# Reading the interface between a nanobody and TcaR

The target is the teicoplanin resistance operon transcriptional regulator TcaR from Ferroglobus: MFIIIQHPFKFLQTVNKFTMEKLKKLMKPSNIKILFLLESGEKRWSELEKSLNKKQVSESLKELIDLRLVRAEERTRGLKTYKVYSLTKKGKALVKELKTILKILEDE

The starting binder is a 124-residue nanobody: QVQLVESGGGLVQAGGSLRLSCAASERDFTFYIMGWFRQAPGKEREFVAAIRRKGRRTDYADSVKGRFTISRDNNKNTISLQMNSLKPEDTAVYYCAASFPFFSPGNENDYTHWGQGTQVTVSS

In silico complex, binder last:
Amino acid sequence: MFIIIQHPFKFLQTVNKFTMEKLKKLMKPSNIKILFLLESGEKRWSELEKSLNKKQVSESLKELIDLRLVRAEERTRGLKTYKVYSLTKKGKALVKELKTILKILEDE
Amino acid sequence: QVQLVESGGGLVQAGGSLRLSCAASERDFTFYIMGWFRQAPGKEREFVAAIRRKGRRTDYADSVKGRFTISRDNNKNTISLQMNSLKPEDTAVYYCAASFPFFSPGNENDYTHWGQGTQVTVSS
């Protein structure tokens, strides 16, 4: 009988599942596309919609902000405010590593 | 950040040739798909040509196929556009741009880095 050590496989399964969910979310094509679109600087929603549909932009921004890879900030022009989206410091670091991964995976 | 600088523009007579060059400052130049776009006065910017990371695959707008050739030198971090049999309709500001491999080479909104442009004028 093993109460034991609370079974190392159970712990590993839980950690792997959590890690896999984050990675699975990150690796969605629309999330990757938004991360790379933001590499050149902040963008408005309407600029992201030129490359993705409304649903993709909405879902991806929520997920990327939740992962703390993207931030929303407000800008003011005259009496109007509008949102812009940009990479966080964590997001910039992640994009750098994603480039390395993509270079390894590309056969061309 | 990648910086792109075009050169080689100028004035040329119809039927003539020009070679545009684009120098990239980024060490990791080989990661990007590179493209040329052009914008004539009063018109929307349009795709001209693109070249994949290793230089083996190219894409061209129908209006320039057979006349223009895109190439890249990954050792010198440059791309070039050889433009032959030039027509007055080719008159435009030509822009060098960079995109990622999983993006569409013909969609300007998928290009994340742009040069300032070089003027090409083709006289009759």

The target site includes helical residues Ile32, Lys33, Phe36, Leu37, Glu39, Lys50, Ser51, Lys99, Leu102 and Lys103, and loop residues Ser40, Glu106, Asp107 and Glu108. Numbering is sequential along each chain, with no antibody scheme applied.

All structures and binding outcomes here are computed estimates, and none has been measured. Each step makes substitutions in the parent, the best design so far, and is compared with it. The starting nanobody has no dependable modelled placement on the target.

## Step 1: D28Y/R52Y/R57K

Would swapping the parent for D28Y/R52Y/R57K improve our hit against the target?

Prediction: No, it is a setback. Tyrosines replace charged side chains in CDR1 and CDR2, while CDR2 position 57 stays positive. Neither design docks convincingly, so contacts cannot explain the difference. The starting sequence remains the parent.

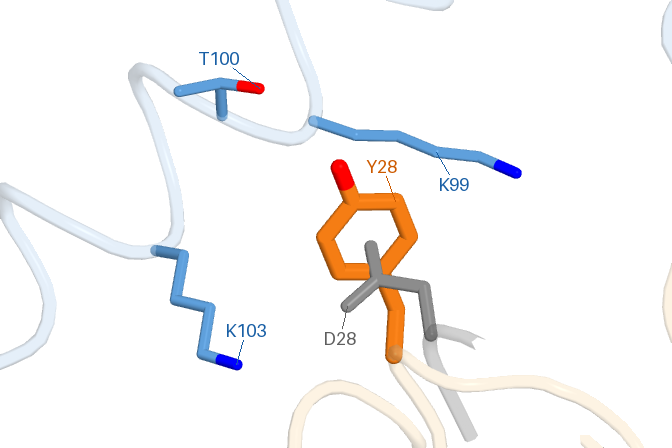
D28Y near target Lys99, Thr100 and Lys103, with the old side chain gray, the new one orange and target residues blue. Here and below, any dashes link polar atoms that lie close in one sampled model; only those that persist from model to model count as bonds in the text.

## Step 2: R53S/F103W/N109F

Is binding diminished in the R53S/F103W/N109F variant?

Prediction: No, it is enhanced, and a defined pose appears. In CDR2, Ser53 hydrogen-bonds to target Glu106. In CDR3, Trp103 lies against target Lys33 and Phe36, while Phe109 rests on Lys50 and makes a backbone hydrogen bond to Ser51. Aromatic rings suit the hydrocarbon stems of lysines, which may help, but no single substitution can be credited. All three carry forward.

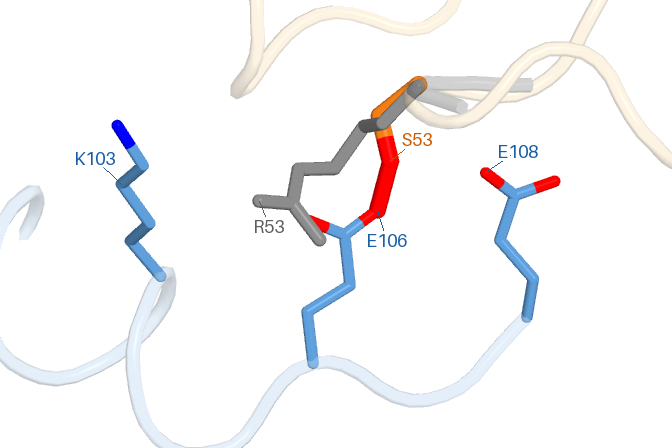
R53S near target Lys103, Glu106 and Glu108.

## Step 3: F31I/Y32H/F109E

Is F31I/Y32H/F109E a neutral change as far as binding goes?

Prediction: No, it is detrimental, and the pose becomes uncertain. In the parent's CDR1, Phe31 touches target Lys99 and Lys103, and Tyr32 hydrogen-bonds to Lys99. Glu109 might seem a natural partner for target Lys50, but it gives up the ring that lies against that lysine. Any of these changes could be responsible, and the parent stays.

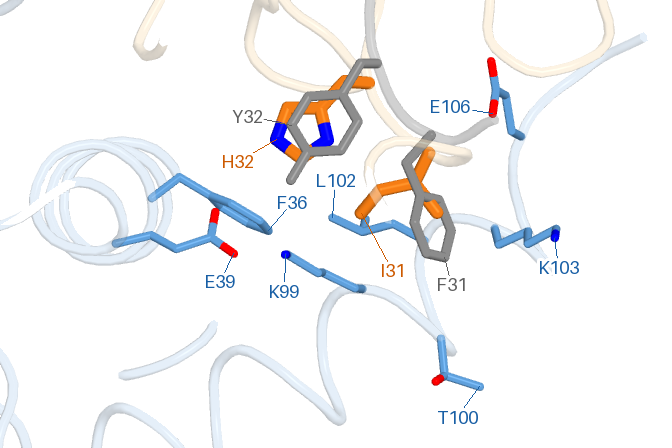
F31I/Y32H near target Phe36, Lys99, Leu102 and Lys103.

## Step 4: F31L/S53R/W103F

F31L/S53R/W103F: keep or toss, binding-wise?

Prediction: Either, as binding is about the same. Leu31 keeps both lysine contacts and adds target Leu102. Arg53 replaces serine's hydrogen bond to target Glu106 with a salt bridge. Phe103 retains target Lys33 but trades Phe36 for Leu37, and binder Phe100 loses touch with Glu39. Gains and losses may cancel, and the parent is retained.

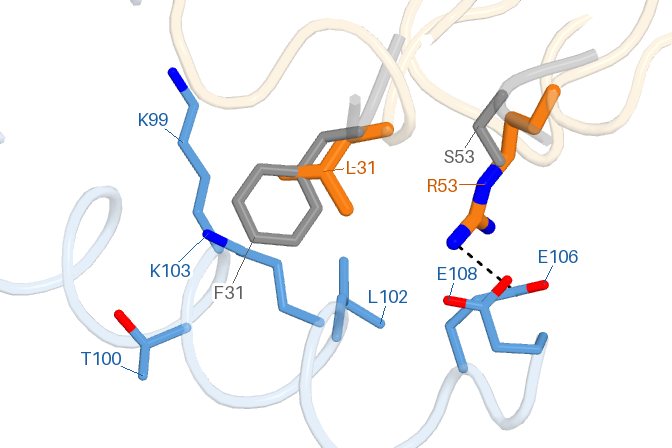
F31L/S53R near target Lys99, Leu102, Lys103 and Glu106.

## Step 5: F102V/W103F

Will the target be bound less tightly after F102V/W103F?

Prediction: No, about equally tightly. In the parent, CDR3 Phe102 meets target Phe36 and Leu102, and Trp103 meets Lys33 and Phe36. Neither smaller replacement makes a lasting contact. Binder Phe100 also loses target Glu39, while Arg56 gains Glu108. The contacts do not explain why so much lost packing costs so little. The parent is unchanged.

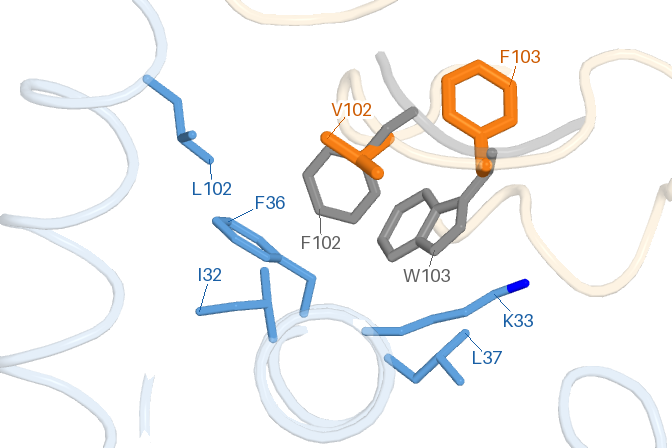
F102V/W103F near target Ile32, Lys33, Phe36, Leu37 and Leu102.

## Step 6: F31L/F102V/W103F

With F31L/F102V/W103F, would the binder hold the target more firmly?

Prediction: Yes, more firmly. Leu31 keeps phenylalanine's contacts with target Lys99 and Lys103. Val102 now nestles against target Ile32 and Leu102, and Phe103 spans Lys33, Phe36 and Leu37. Binder Arg56 reaches target Glu108, and Ser53 touches Glu106 without its former hydrogen bond. Binder Asp110 loses a salt bridge to target Lys33, and Thr112 a backbone hydrogen bond to Ser40.

Only F31L separates this variant from step 5, so leucine appears to help in this setting, perhaps by letting CDR3 settle onto the hydrophobic patch. All three substitutions enter the parent.

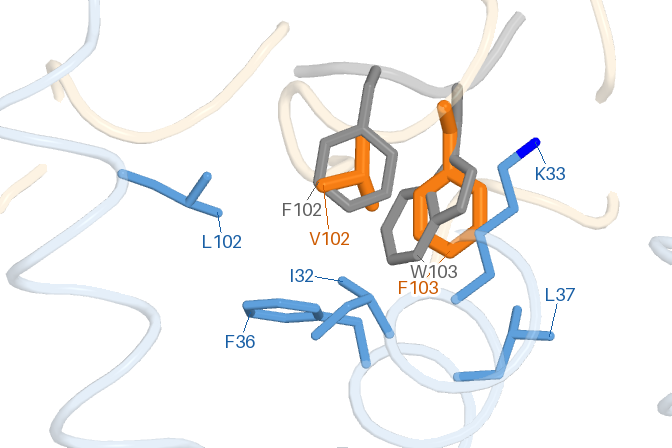
F102V/W103F near target Ile32, Lys33, Phe36, Leu37 and Leu102.

## Step 7: S99L/V102F/F109H

Would swapping the parent for S99L/V102F/F109H improve our hit?

Prediction: No, it is a large setback. CDR3 position 99 stays off the target as either residue. Phe102 adds target Phe36 to valine's contacts, while His109 still touches Lys50 but lacks the backbone bond to Ser51. Binder Leu31 gains target Leu102, and Asp110 regains Lys33. These added contacts leave the size of the drop unexplained, and the parent stands.

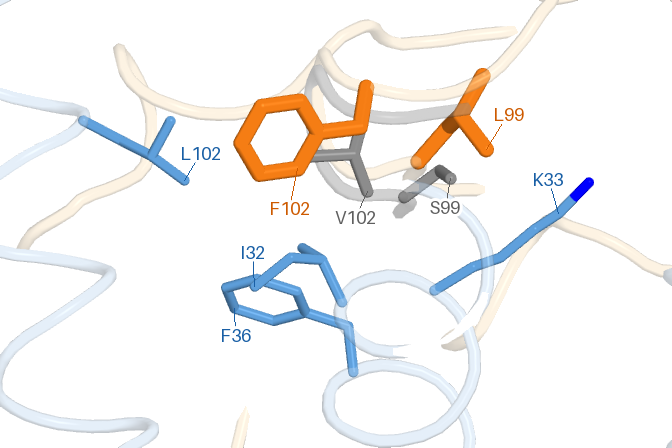
S99L/V102F near target Ile32, Lys33, Phe36 and Leu102.

## Step 8: S53R/F100Y/D110N

Is binding diminished in the S53R/F100Y/D110N variant?

Prediction: No, it is enhanced. CDR3 Tyr100 preserves phenylalanine's packing against target Phe36, Glu39 and Lys99, and adds hydrogen bonds to the latter two, a plausible benefit of its hydroxyl. Arg53 shifts from serine's contact with target Glu106 to a hydrogen bond with the Leu102 backbone. Asn110 keeps aspartate's bond to target Ser51, and Leu31 gains Leu102. The three carry forward together, their separate contributions unknown.

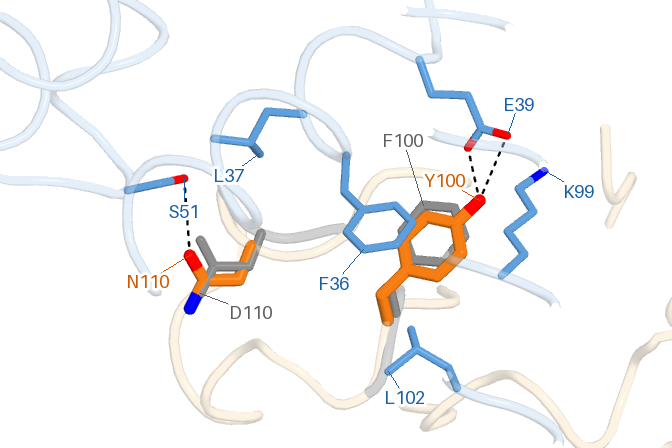
F100Y/D110N near target Phe36, Glu39, Ser51 and Lys99.

## Step 9: R53G/V102T/N110H

Is R53G/V102T/N110H neutral for binding?

Prediction: No, it is detrimental. Gly53 gives up the bond to the target's Leu102 backbone and only grazes Glu106 and Glu108. Thr102 touches target Ile32 as well as Leu102, but brings a hydroxyl to a nonpolar spot. His110 bonds to the backbone of target Ser51, while binder Asn107 loses its bond to the Lys50 backbone. New contacts from binder Arg52, Lys54 and Gly55 to the target's acidic tail apparently fail to compensate. The parent stays.

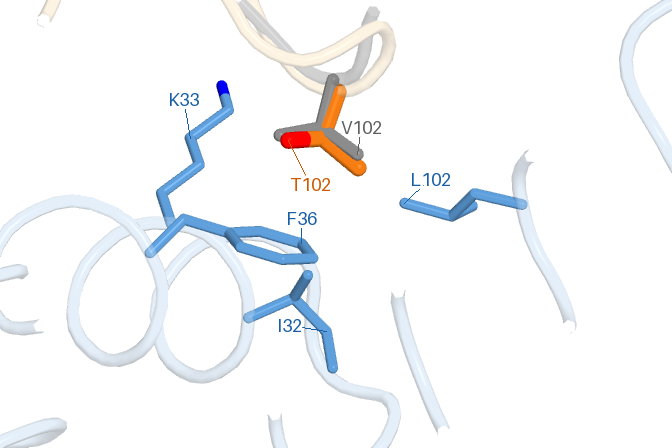
V102T near target Ile32, Lys33, Phe36 and Leu102.

## Step 10: D28G/R52Q/R56G

D28G/R52Q/R56G: keep or toss?

Prediction: Toss, as binding worsens. In the parent, Asp28 forms a salt bridge with target Lys103, Arg52 leans on Glu108, and Arg56 brushes it. None of the replacements holds a contact. The bond from binder Arg53 to target Leu102 also disappears, as does that from Phe109 to Ser51. Removing complementary charges is a likely cause.

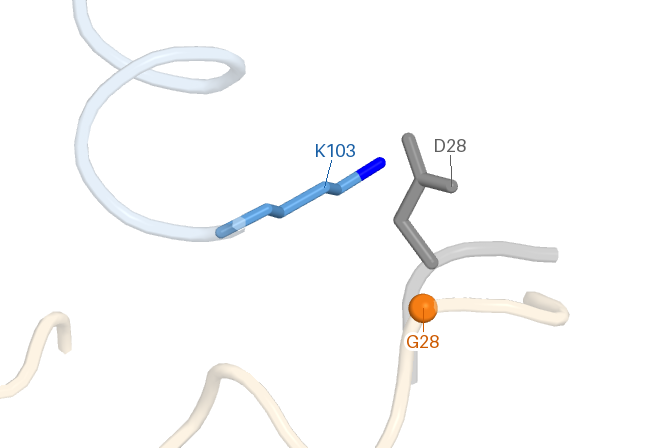
D28G near target Lys103.

## Step 11: I33V/S104A/F109H

Will the target be bound less tightly after I33V/S104A/F109H?

Prediction: Yes, less tightly. Positions 33 in CDR1 and 104 in CDR3 make no lasting target contact before or after. His109 preserves the contacts with target Lys50 and Ser51, though binder Leu31 loses Lys103. A more polar ring may suit lysine's stem less well, or the loops may shift, but the contacts do not settle this. The parent is kept.

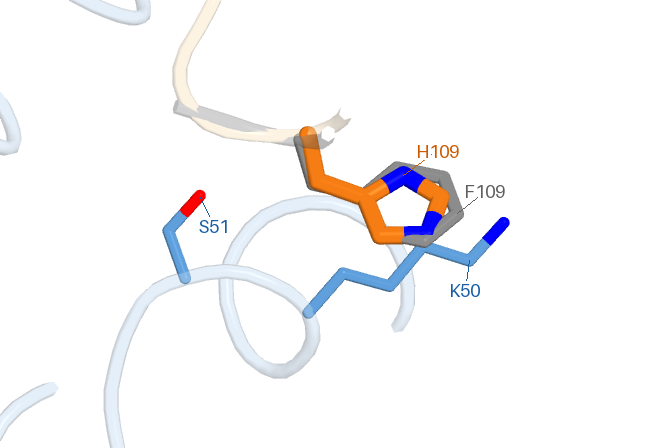
F109H near target Lys50 and Ser51.

## Step 12: R52W/R53I/F103V

With R52W/R53I/F103V, would the binder hold on more firmly?

Prediction: No, much less firmly, and without a reliable pose. The parent's Arg52 touches target Glu108, and Arg53 bonds to the Leu102 backbone. Their replacements put uncharged, hydrophobic groups beside an acidic tail. Val103 is also probably too short to span target Lys33, Phe36 and Leu37 as phenylalanine does. None carries forward.

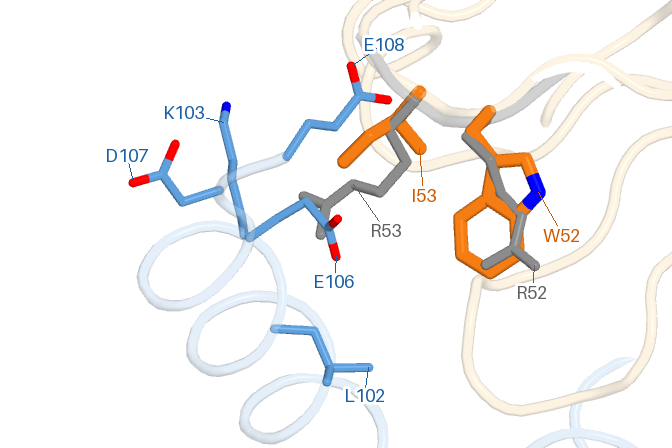
R52W/R53I near target Leu102, Glu106, Asp107 and Glu108.

## Step 13: D28K/Y100D

Would swapping the parent for D28K/Y100D improve our hit?

Prediction: No, it is a major setback, and docking becomes uncertain. Lys28 puts a positive charge where aspartate pairs with target Lys103. Asp100 removes the ring that lies against target Phe36, Glu39 and Lys99, and could repel Glu39. Either mismatch might account for the result, and the parent remains.

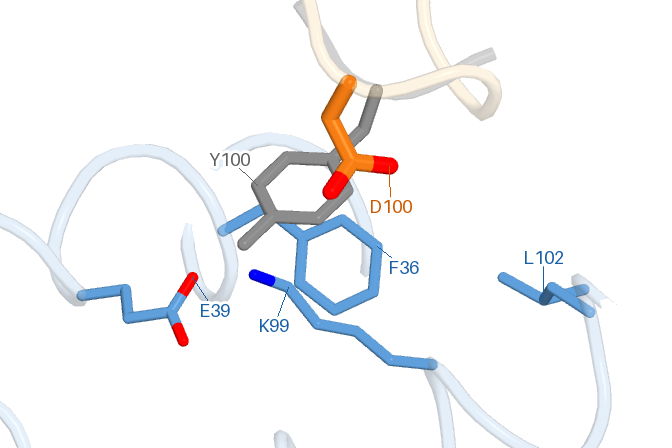
Y100D near target Phe36, Glu39, Lys99 and Leu102.

## Step 14: L31F/R57K/F103R

Is binding diminished in the L31F/R57K/F103R variant?

Prediction: Yes, greatly, and no dependable pose remains. In the parent, Leu31 touches target Lys99, Leu102 and Lys103, and Arg57 touches Glu108. Phe31 permits docking in earlier designs, and Lys57 conserves charge. Arg103 is therefore a natural suspect, since it brings a positive charge to target Phe36 and Leu37, beside Lys33, but its effect is not isolated. The parent stays.

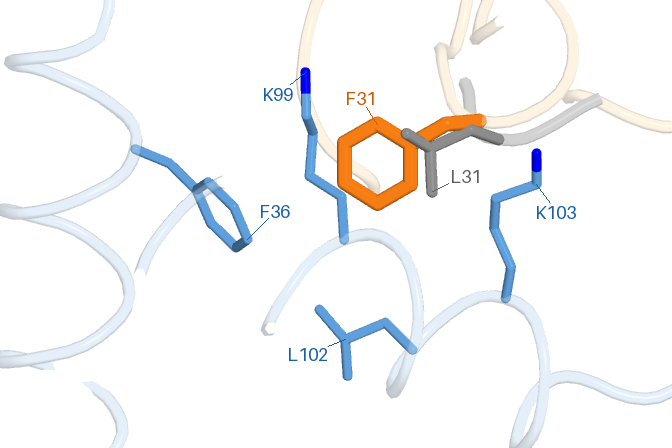
L31F near target Phe36, Lys99, Leu102 and Lys103.

## Step 15: L31F/F109H

Is L31F/F109H neutral for binding?

Prediction: No, it is strongly detrimental. Both positions keep their target partners: Lys99, Leu102 and Lys103 for Phe31, and Lys50 and Ser51 for His109. However, binder Arg53 and Pro101 both lose contact with target Leu102. The bulkier Phe31 may displace neighbouring loops, which would fit steps 5 and 6, though His109 could share the blame. Neither is adopted.

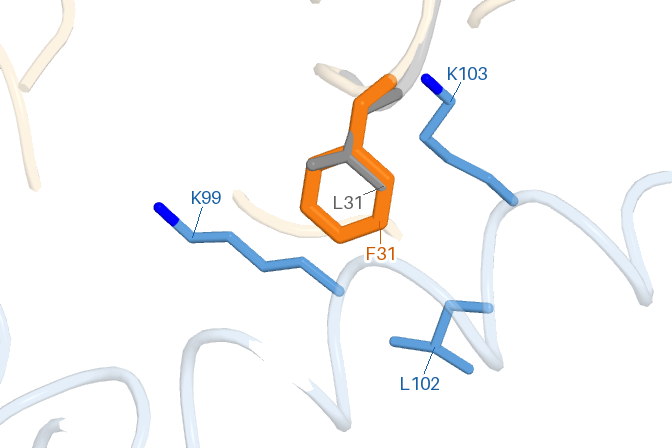
L31F near target Lys99, Leu102 and Lys103.

## Step 16: T112S/H113R

T112S/H113R: keep or toss?

Prediction: Keep, as binding improves. At the end of CDR3, Thr112 rests on target Leu37, whereas Ser112 only skims Ser40. His113 scarcely reaches target Glu39, but the longer Arg113 forms a salt bridge with it. That pairing plausibly outweighs the lost packing and arginine's closeness to positive target Lys99, although the substitutions are not tested separately.

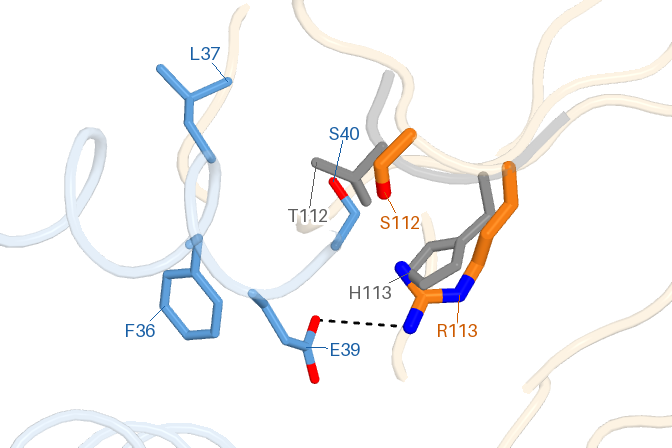
T112S/H113R near target Phe36, Leu37, Glu39 and Ser40.

## The resulting design

The step 16 variant is the best overall: QVQLVESGGGLVQAGGSLRLSCAASERDFTLYIMGWFRQAPGKEREFVAAIRRKGRRTDYADSVKGRFTISRDNNKNTISLQMNSLKPEDTAVYYCAASYPVFSPGNEFNYSRWGQGTQVTVSS

It differs from the start by F31L/F100Y/F102V/N109F/D110N/T112S/H113R, with positions 53 and 103 back at their original residues. It is predicted to bind far better than the start, through a confidently modelled interface.

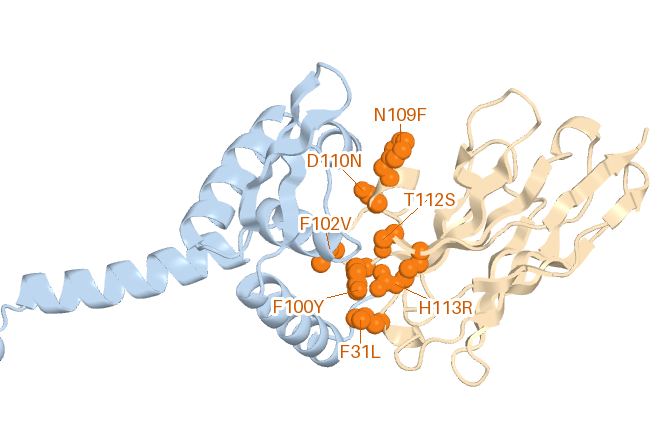
The whole final complex, with the target pale blue, the binder pale orange and side chains that differ from the start as orange spheres.

## What this target wants from a binder

The predictions favor a hydrophobic CDR3 core with polar partners around it. Binder Pro101, a compact Val102 and an aromatic Phe103 cover target Lys33, Phe36, Leu37 and Leu102. Tyr100 supplies both a ring and hydrogen bonds to target Glu39 and Lys99, with Arg113 also pairing with Glu39. Further along the site, binder Phe109 and the polar Asn107 and Asn110 engage target Lys50 and Ser51.

In CDR1, the models favor leucine at 31 against target Lys99 and Leu102, and an acidic residue at 28 opposite Lys103. In CDR2, they favor positive side chains at 52, 53, 54 and 56 facing the target's Glu106, Asp107 and Glu108.

The predictions argue against stripping or reversing those charges, placing a charge at binder 100 or 103, shrinking 103 to valine, restoring phenylalanine at 31, or putting histidine or glutamate at 109. Because substitutions come in groups, these preferences are inferences that apply to this modelled pose.